Engineer: The target is small ribosomal subunit protein uS11c from Gnetum parvifolium: MALTKPKKIPRYRRNKPEIRKVDKGIIHIRASFNNTIITVTNVLGCVISWSSAGACGFKGPKKGSAFAAQKATENVIRMVVINRATVLITGCGKGRDAALRVIHQNYIPIHAVLDVTPTPHNGCRPPVKRRI

The starting design is a 77-residue minibinder: PHYEAAMSLDHIEGLPQKYVDNWIRKVNDVRIEMMKTDDERELRRLRRKMRRVVEDFIQLMKEKGVDVKKYFRPVPQ

Computed backbone of the complex, before any changes:
């Protein structure tokens, strides 16, 4: 006797692009020196779509680059339609401005942009330590 | 370039909400079309279509006396 039901197979690894519509969403930009992670959630914090520089195939120091952040952001917003977005920014990496630029270029309606970086940072500039 | 905090495009003071909601719908319709294709010629056409949708909305804002610079800033390309 089979007790299992097939309704427990989510769209996890075999993703075709599935467009998800969100009335109010939160775009979380986590831009560290070495990486950029873009996550879209609803107002309750449930993850709708995400990507990162690593998920886009960038490796090593390139994961913190503006180009990697641009591609990560494009991948996320390609999967979601948002009527109103609040952008939460954590960190001062190069990906911060790059991700915001992609969001604006795609005319995603932004309600607010909030920097929620933890208090120890006095500035939002990454250290200039690497050759470019 | 840098972006200013708190640029609201979901509600525009001085513009009836029906115009804002309609514009958001038009923008999202174009974005959906762009999501359905990998063809560069079609994507180029859709980018021009999006530019027209945005320009038409900016013109509407001007006709209604809305301060466009409060809501739209140039993005270099």
């Amino acid at each position: 006797m089979a007790l299992t039901k097939p309704k427990k197979i989510p769209r996890y690894r075999r993703n075709k692009p599935e467009i998800r519509k969100v009335d109010k969403g939160i775009i979380h930009i986590r831009a560290s020196f070495n990486n950029t992670i873009i996550t879209v959630t609803n107002v309750l914090g449930c993850v709708i779509s995400w990507s990162s520089a690593g998920a886009c195939g960038f490796k090593g120091p390139k994961k913190g680059s503006a180009f990697a952040a641009q591609k990560a952001t494009e991948n996320v917003i390609r999967m979601v339609v948002i009527n109103r977005a609040t952008v939460l920014i954590t960190g001062c990496g190069k990906g911060r401005d790059a991700a915001l630029r992609v969001i604006h270029q795609n005319y995603i309606p932004i309600h607010a942009v909030l920097d929620v970086t933890p208090t120890p940072h006095n500035g939002c500039r990454p250290p200039v330590k690497r050759r470019i | 370039p840098h972006y200013e905090a708190a640029m609201s495009l979901d509600h525009i003071e001085g513009l009836p909400q029906k115009y804002v909601d309609n514009w958001i719908r038009k923008v999202n319709d174009v974005r959906i079309e762009m999501m359905k294709t990998d063809d560069e010629r079609e994507l180029r056409r859709l980018r021009r279509k999006m530019r027209r949708v945005v320009e038409d909305f900016i013109q509407l804002m001007k006709e209604k006396g809305v301060d466009v610079k409060k809501y739209f800033r140039p993005v270099p390309q």

Where do they meet?

Analyst: The site combines the target's hydrophobic Ile19, Val81, Tyr107 and Pro109 with polar residues including Arg78, Asn83, Arg84 and His111. All structures and binding effects here are computed, not measured.

Engineer: What does changing binder Ala5 to Met do? The alanine has no consistent target contact.

Analyst: Predicted binding is about the same. Methionine reaches target His104 and Tyr107, apparently without net benefit, so Ala5 stays.

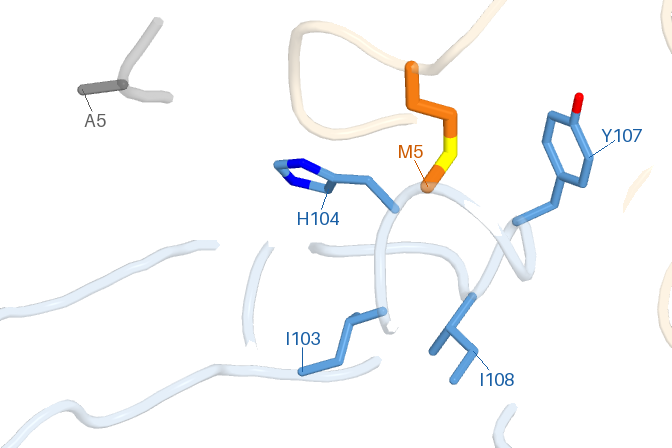
Ala5 to Met near target His104 and Tyr107, with the old side chain gray, the new orange and target residues blue. Here and below, any dashes link polar atoms that lie close in one sampled model; the text follows the consensus of the predictions, so the two can differ.

Engineer: And binder Met50 to Leu, where methionine rests against target Tyr107?

Analyst: This variant is expected to bind similarly. Leucine also meets the ring, suggesting either hydrophobic side chain serves. Met50 remains.

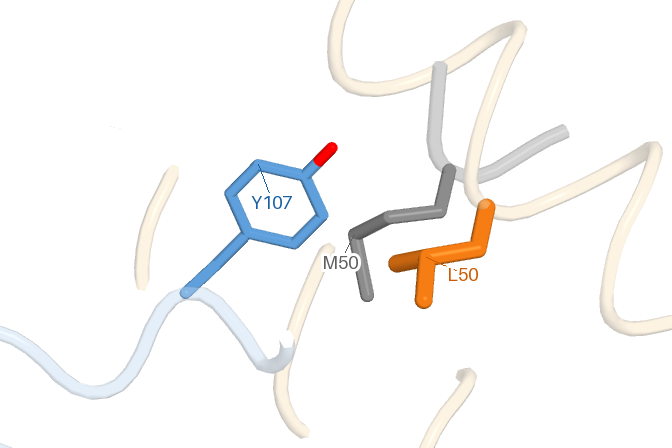
Met50 to Leu beside target Tyr107.

Engineer: What about binder Asp10 to Asn, Ile24 to Met and Val54 to Asn? Asp10 forms a salt bridge with target Arg84 and touches His111, Ile24 meets target Asn83 and Pro109, and Val54 meets target Tyr107.

Analyst: Predicted binding is far weaker, with no reliable placement, and all three are dropped. Losing a charge pair or making a hydrophobic contact polar could hurt, but the effects can't be separated.

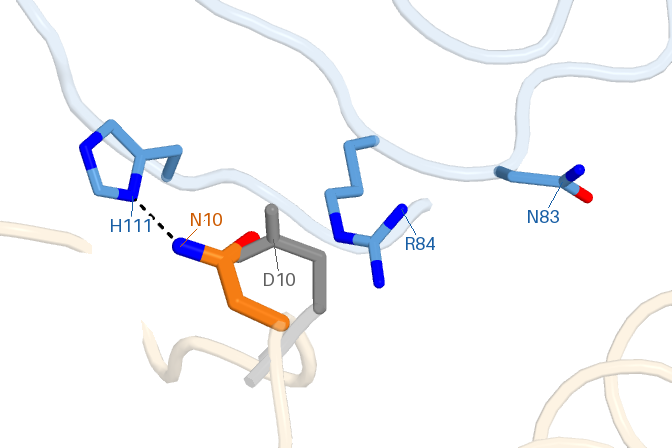
Asp10 to Asn with target Asn83, Arg84 and His111.

Engineer: Binder Arg31 hydrogen-bonds to the backbone of target Ile77 and Val80 and touches Ile108. How does Arg31 to Gln fare?

Analyst: It is expected to be a much weaker binder, and its docking is uncertain. Glutamine is neutral and probably too short to reach those backbone carbonyls. Arg31 stays.

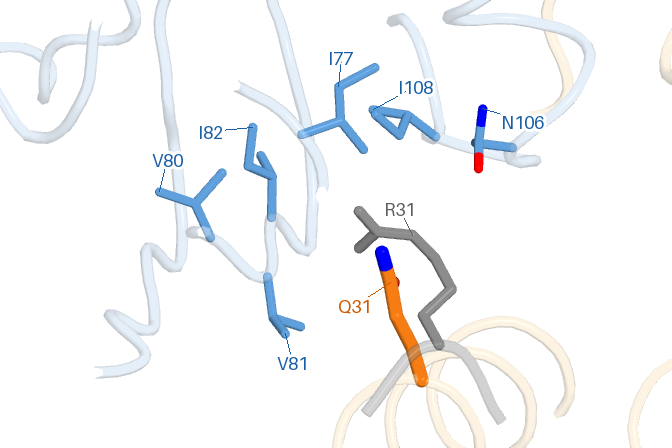
Arg31 to Gln among target Ile77, Val80 and Ile108.

Engineer: Take binder Pro1 to Leu, Ala6 to Ile and Asn28 to Gly. Pro1 has no regular partner, Ala6 grazes target Val113, and Asn28 touches target Val81 and hydrogen-bonds to Asn83.

Analyst: Predicted binding is much weaker, leaving no trustworthy complex, so none is kept. Glycine removes the hydrogen-bonding side chain and may loosen the helix, though the other changes could contribute.

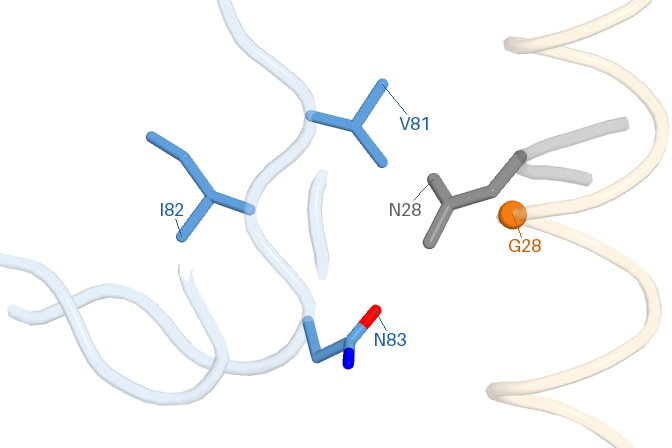
Asn28 to Gly near target Val81, Ile82 and Asn83.

Engineer: And binder Val27 to Ile? The valine lies against target Tyr107.

Analyst: Expected binding hardly moves. Isoleucine only brushes the ring, so its extra carbon seems to offer nothing. Val27 remains.

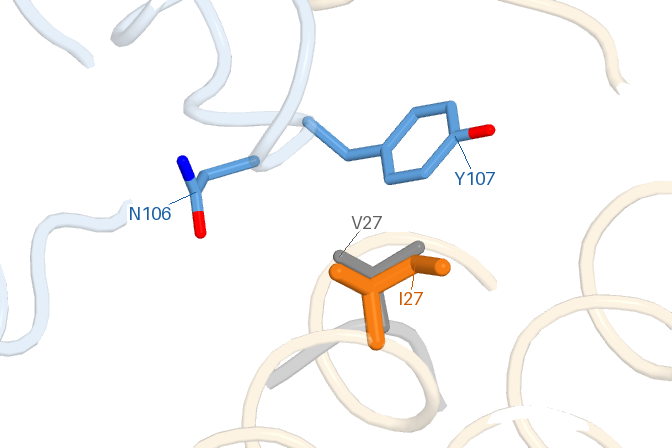
Val27 to Ile beside target Asn106 and Tyr107.

Engineer: Binder Tyr3, in the first strand, touches target Leu100. What about Tyr3 to Phe?

Analyst: Predicted binding is essentially unchanged, and Tyr3 stays. Phenylalanine makes a backbone hydrogen bond to target Tyr107, and the lost hydroxyl appears dispensable.

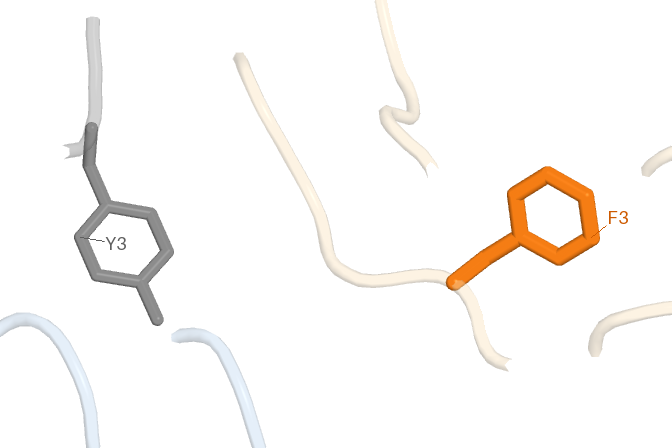
Tyr3 to Phe, with the old binder overlaid on the new pose.

Engineer: Consider binder Leu9 to Lys, Ile24 to Lys and Asn28 to Ser. Leu9 touches target Pro109, Ile24 target Asn83 and Pro109, and Asn28 target Val81 and Asn83.

Analyst: The variant is expected to be a far weaker binder and is set aside. It has no dependable pose. Charges beside the proline and a shortened hydrogen-bond partner are both plausible causes.

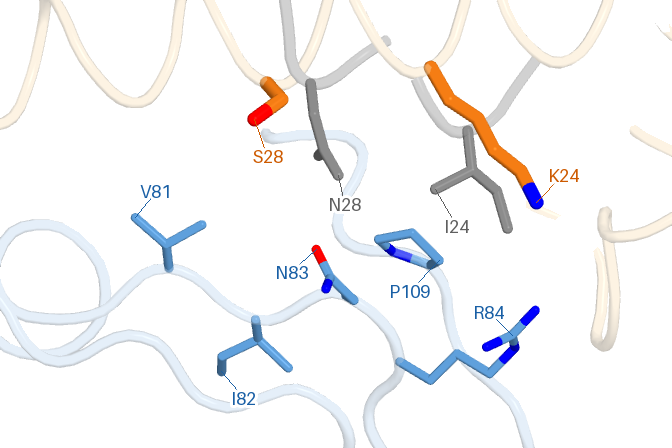
Asn28 to Ser and Ile24 to Lys near target Val81, Asn83 and Pro109.

Engineer: How about binder Arg31 to Trp, replacing the arginine that reaches the backbone of target Ile77 and Val80?

Analyst: Much weaker binding is predicted, with no clear arrangement. Taken with glutamine, this suggests that neither bulk nor polarity replaces arginine's long, charged hydrogen-bond donor. Arg31 is retained.

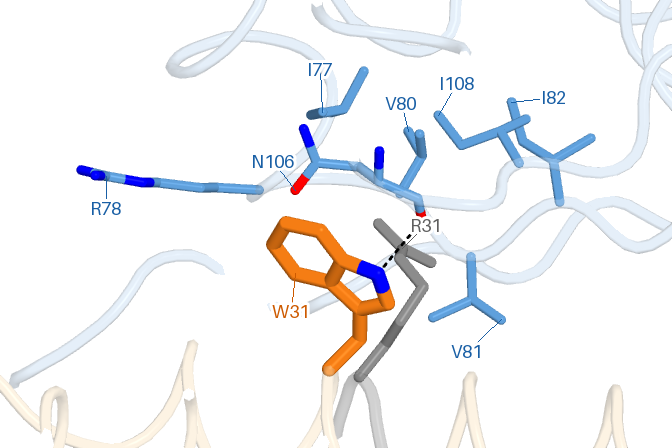
Arg31 to Trp among target Ile77, Val80 and Ile108.

Engineer: Binder Met7, in a loop, grazes target Ile110 and His111. What does Met7 to Asn do?

Analyst: Predicted binding is stronger, making this the baseline. The pose shifts, Asn7 brushes target His104, and binder Arg31 leaves target Ile108. Those contacts don't explain the gain, though a polar residue may suit this loop.

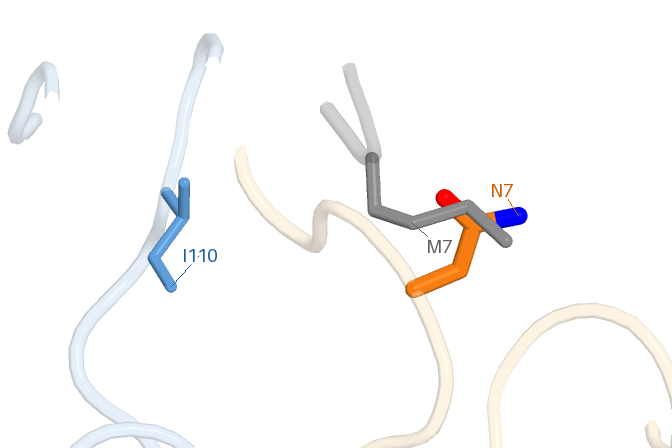
Met7 to Asn near target Ile110.

Engineer: And binder Leu15 to Ile, at a loop position without lasting target contact?

Analyst: Predicted binding stays level. Isoleucine finds no partner either, which probably explains it, and the baseline keeps Leu15.

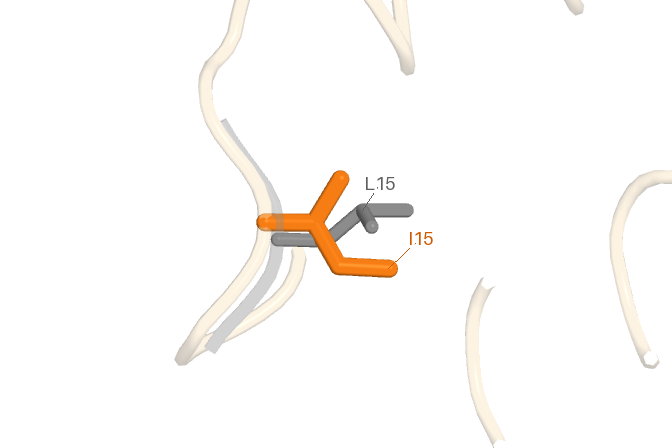
Leu15 to Ile, with no target residue close enough to draw.

Engineer: What about binder Asn7 to Ile, given asparagine's light touch on target His104?

Analyst: That is expected to be a weaker binder, so Asn7 stays. The pose moves, isoleucine grazes target Ile110, and binder Ala5 loses target His104. Both hydrophobic residues trail asparagine, perhaps because this loop influences how the binder sits.

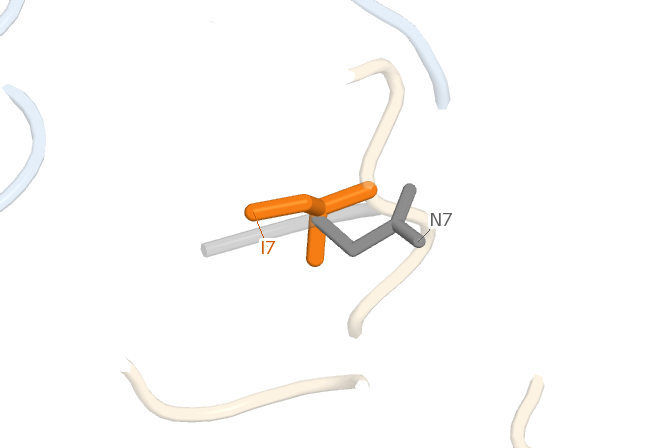
Asn7 to Ile, with the old binder overlaid on the new pose.

Engineer: Binder Asp10 now touches target Arg84, Ile110 and His111, with a salt bridge to the arginine and a hydrogen bond to the histidine. What of Asp10 to Glu?

Analyst: Stronger binding is predicted, and Glu10 joins the baseline. It keeps both polar bonds but packs only against target His111, while binder Leu9 gains target Tyr107. The longer acid may give the loop room to settle.

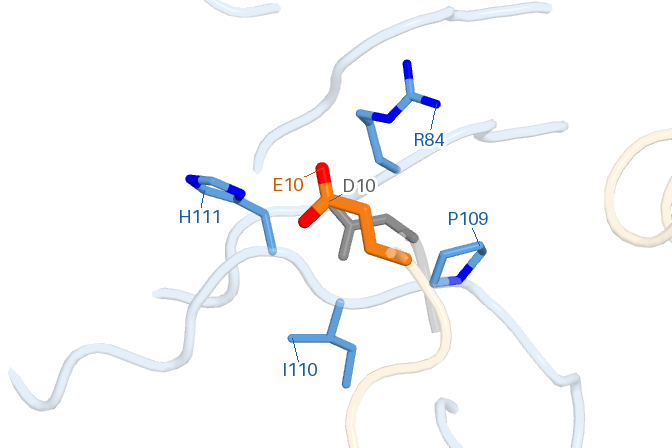
Asp10 to Glu with target Arg84, Ile110 and His111.

Engineer: And binder Val54 to Leu? The valine sits in the second helix against target Tyr107.

Analyst: Predicted binding is far weaker, so Val54 remains. Leucine still meets the ring, and binder Asp21 gains a salt bridge to target Arg84, but binder Glu4 loses target Gln105 and binder Leu9 loses target Tyr107. Extra bulk probably displaces the surrounding contacts.

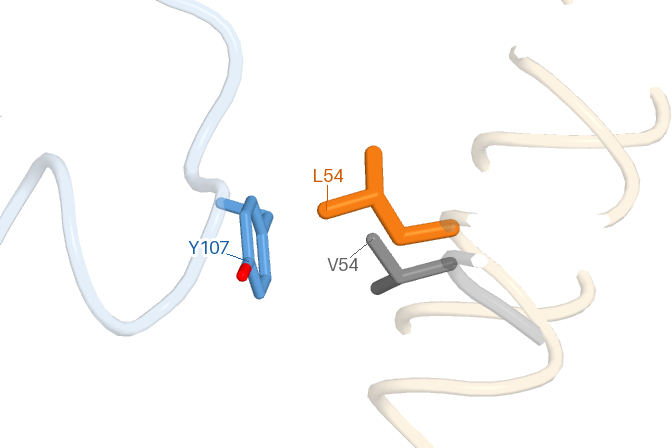
Val54 to Leu beside target Tyr107.

Engineer: What about binder Met50 to Ala, at another contact with target Tyr107?

Analyst: It is expected to be a much weaker binder and is discarded. Alanine no longer holds the ring. Since leucine is tolerated, the position seems to need hydrophobic reach.

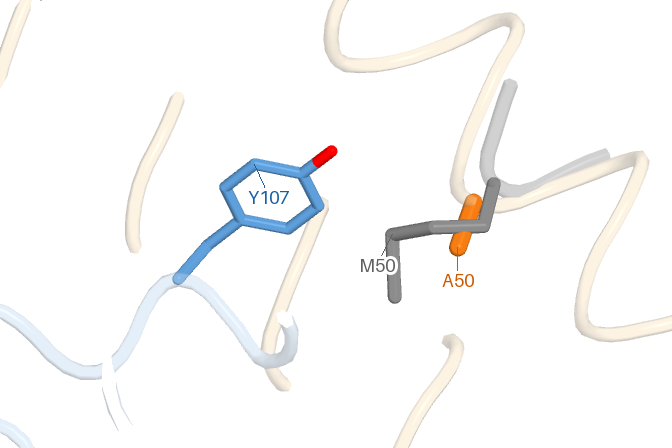
Met50 to Ala beside target Tyr107.

Engineer: Take binder Ala6 to Pro, Ile58 to Val and Lys70 to Arg. None of the old residues consistently touches the target.

Analyst: Predicted binding is much weaker, with no credible placement, and the baseline stands. Contacts don't explain this; an altered loop shape or internal packing might.

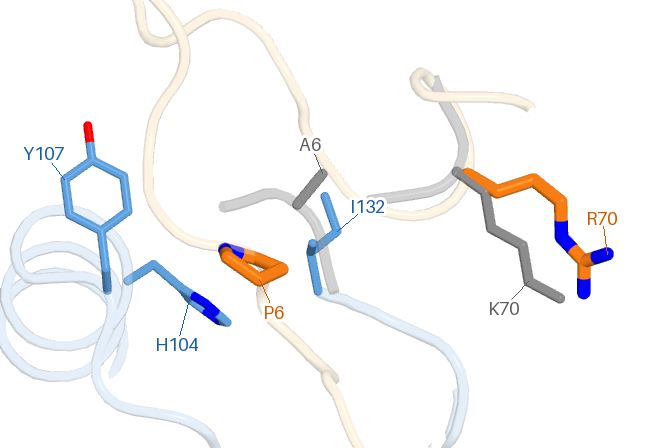
Ala6 to Pro and Lys70 to Arg, overlaid on the earlier pose, with target His104, Tyr107 and Ile132.

Engineer: Consider binder His2 to Arg, Leu15 to Ile and Arg44 to Lys. These positions also lack consistent target contacts.

Analyst: This variant is expected to be a stronger binder, and all three enter the baseline. None gains a partner, but binder Ala5 adds a backbone-to-backbone hydrogen bond with target His104. The effect looks indirect, and no single change can be credited, although Leu15 to Ile alone is neutral on an earlier baseline.

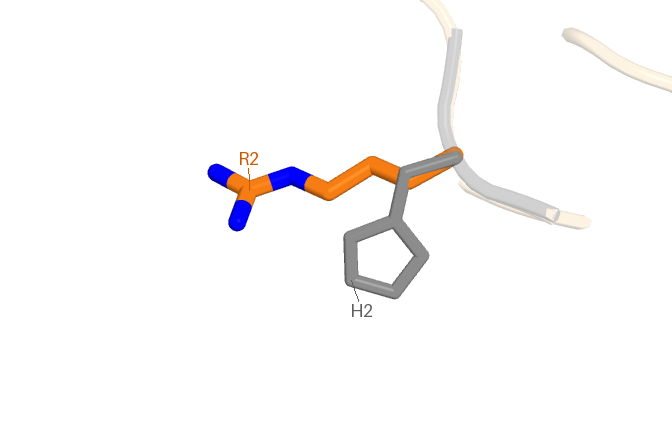
His2 to Arg, with no target residue close enough to draw.

Engineer: How about binder Tyr3 to Met, Lys36 to Asp and Phe72 to Ile? Tyr3 now makes a backbone hydrogen bond to target Tyr107, Lys36 touches target Ile19, and Phe72 lies against target Tyr107.

Analyst: Far weaker binding is predicted, so none carries forward. Met3 keeps the backbone bond, Asp36 only grazes target Lys16 and Ile19, and Ile72 loses contact. Binder Val27 also leaves target Tyr107, and binder Glu4 loses its hydrogen bond to target Gln105. Thinner packing around that tyrosine may contribute.

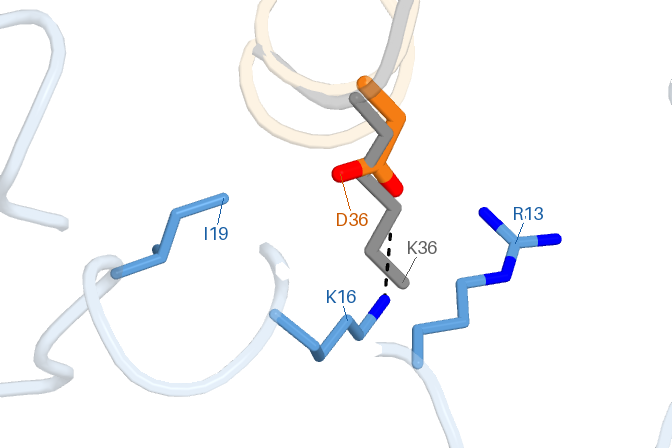
Lys36 to Asp near target Arg13, Lys16 and Ile19.

Engineer: And binder Asn7 to Glu, Ile24 to Trp and Met35 to Asp? Asn7 brushes target His104, Ile24 meets target Pro109, and Met35 touches target Ile19, Arg78 and Val81.

Analyst: Predicted binding is much weaker, without a reliable complex, and the baseline holds. An acid in a largely hydrophobic patch or crowding at the proline could be responsible, but nothing isolates either.

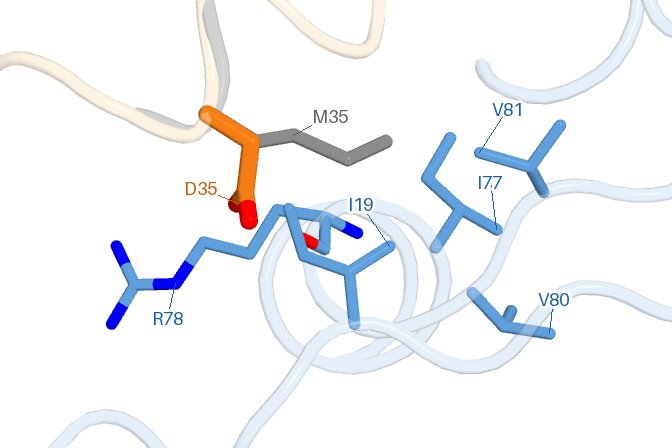
Met35 to Asp, overlaid on the earlier pose, with target Ile19, Arg78 and Val81.

Engineer: Which design comes out best?

Analyst: It carries His2 to Arg, Met7 to Asn, Asp10 to Glu, Leu15 to Ile and Arg44 to Lys, and is expected to be a far stronger binder than the start: PRYEAANSLEHIEGIPQKYVDNWIRKVNDVRIEMMKTDDERELKRLRRKMRRVVEDFIQLMKEKGVDVKKYFRPVPQ

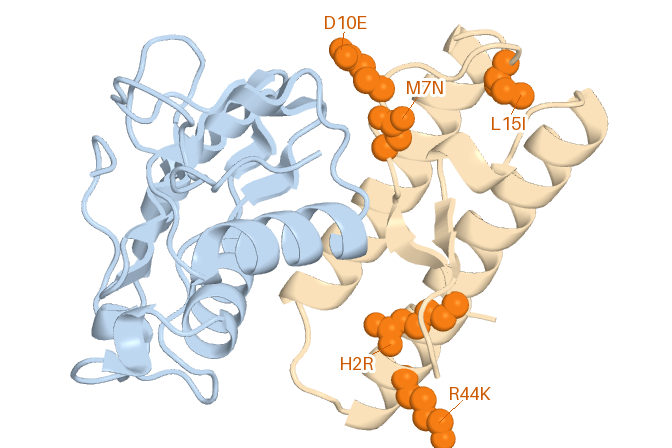
The final complex, with the target pale blue, the binder pale orange and changed side chains as orange spheres.

Engineer: What does this target want from a binder?

Analyst: The predictions favor a close hydrophobic fit around target Tyr107, supplied by binder Leu9, Trp23, Val27, Met50, Val54 and Phe72, with reach at position 50 and compactness at 54. Hydrophobic binder Ile24 covers target Pro109, while binder Ile32 and Met35 cover target Val81.

For polar contacts, they favor binder Arg31 against the backbone of target Ile77, binder Glu10 against target Arg84 and His111, and asparagine at binder position 7. The best design also hydrogen-bonds binder Asn28 to target Asn83, and binder Glu4 and Ala5 to target Gln105 and His104, respectively.

In the binder, they argue against replacing Arg31, trimming Met50 to alanine, enlarging Val54 or making position 7 hydrophobic. Avoiding charges at positions 24 and 35 and shorter residues at 28 is less certain advice, because those changes appear only in combination.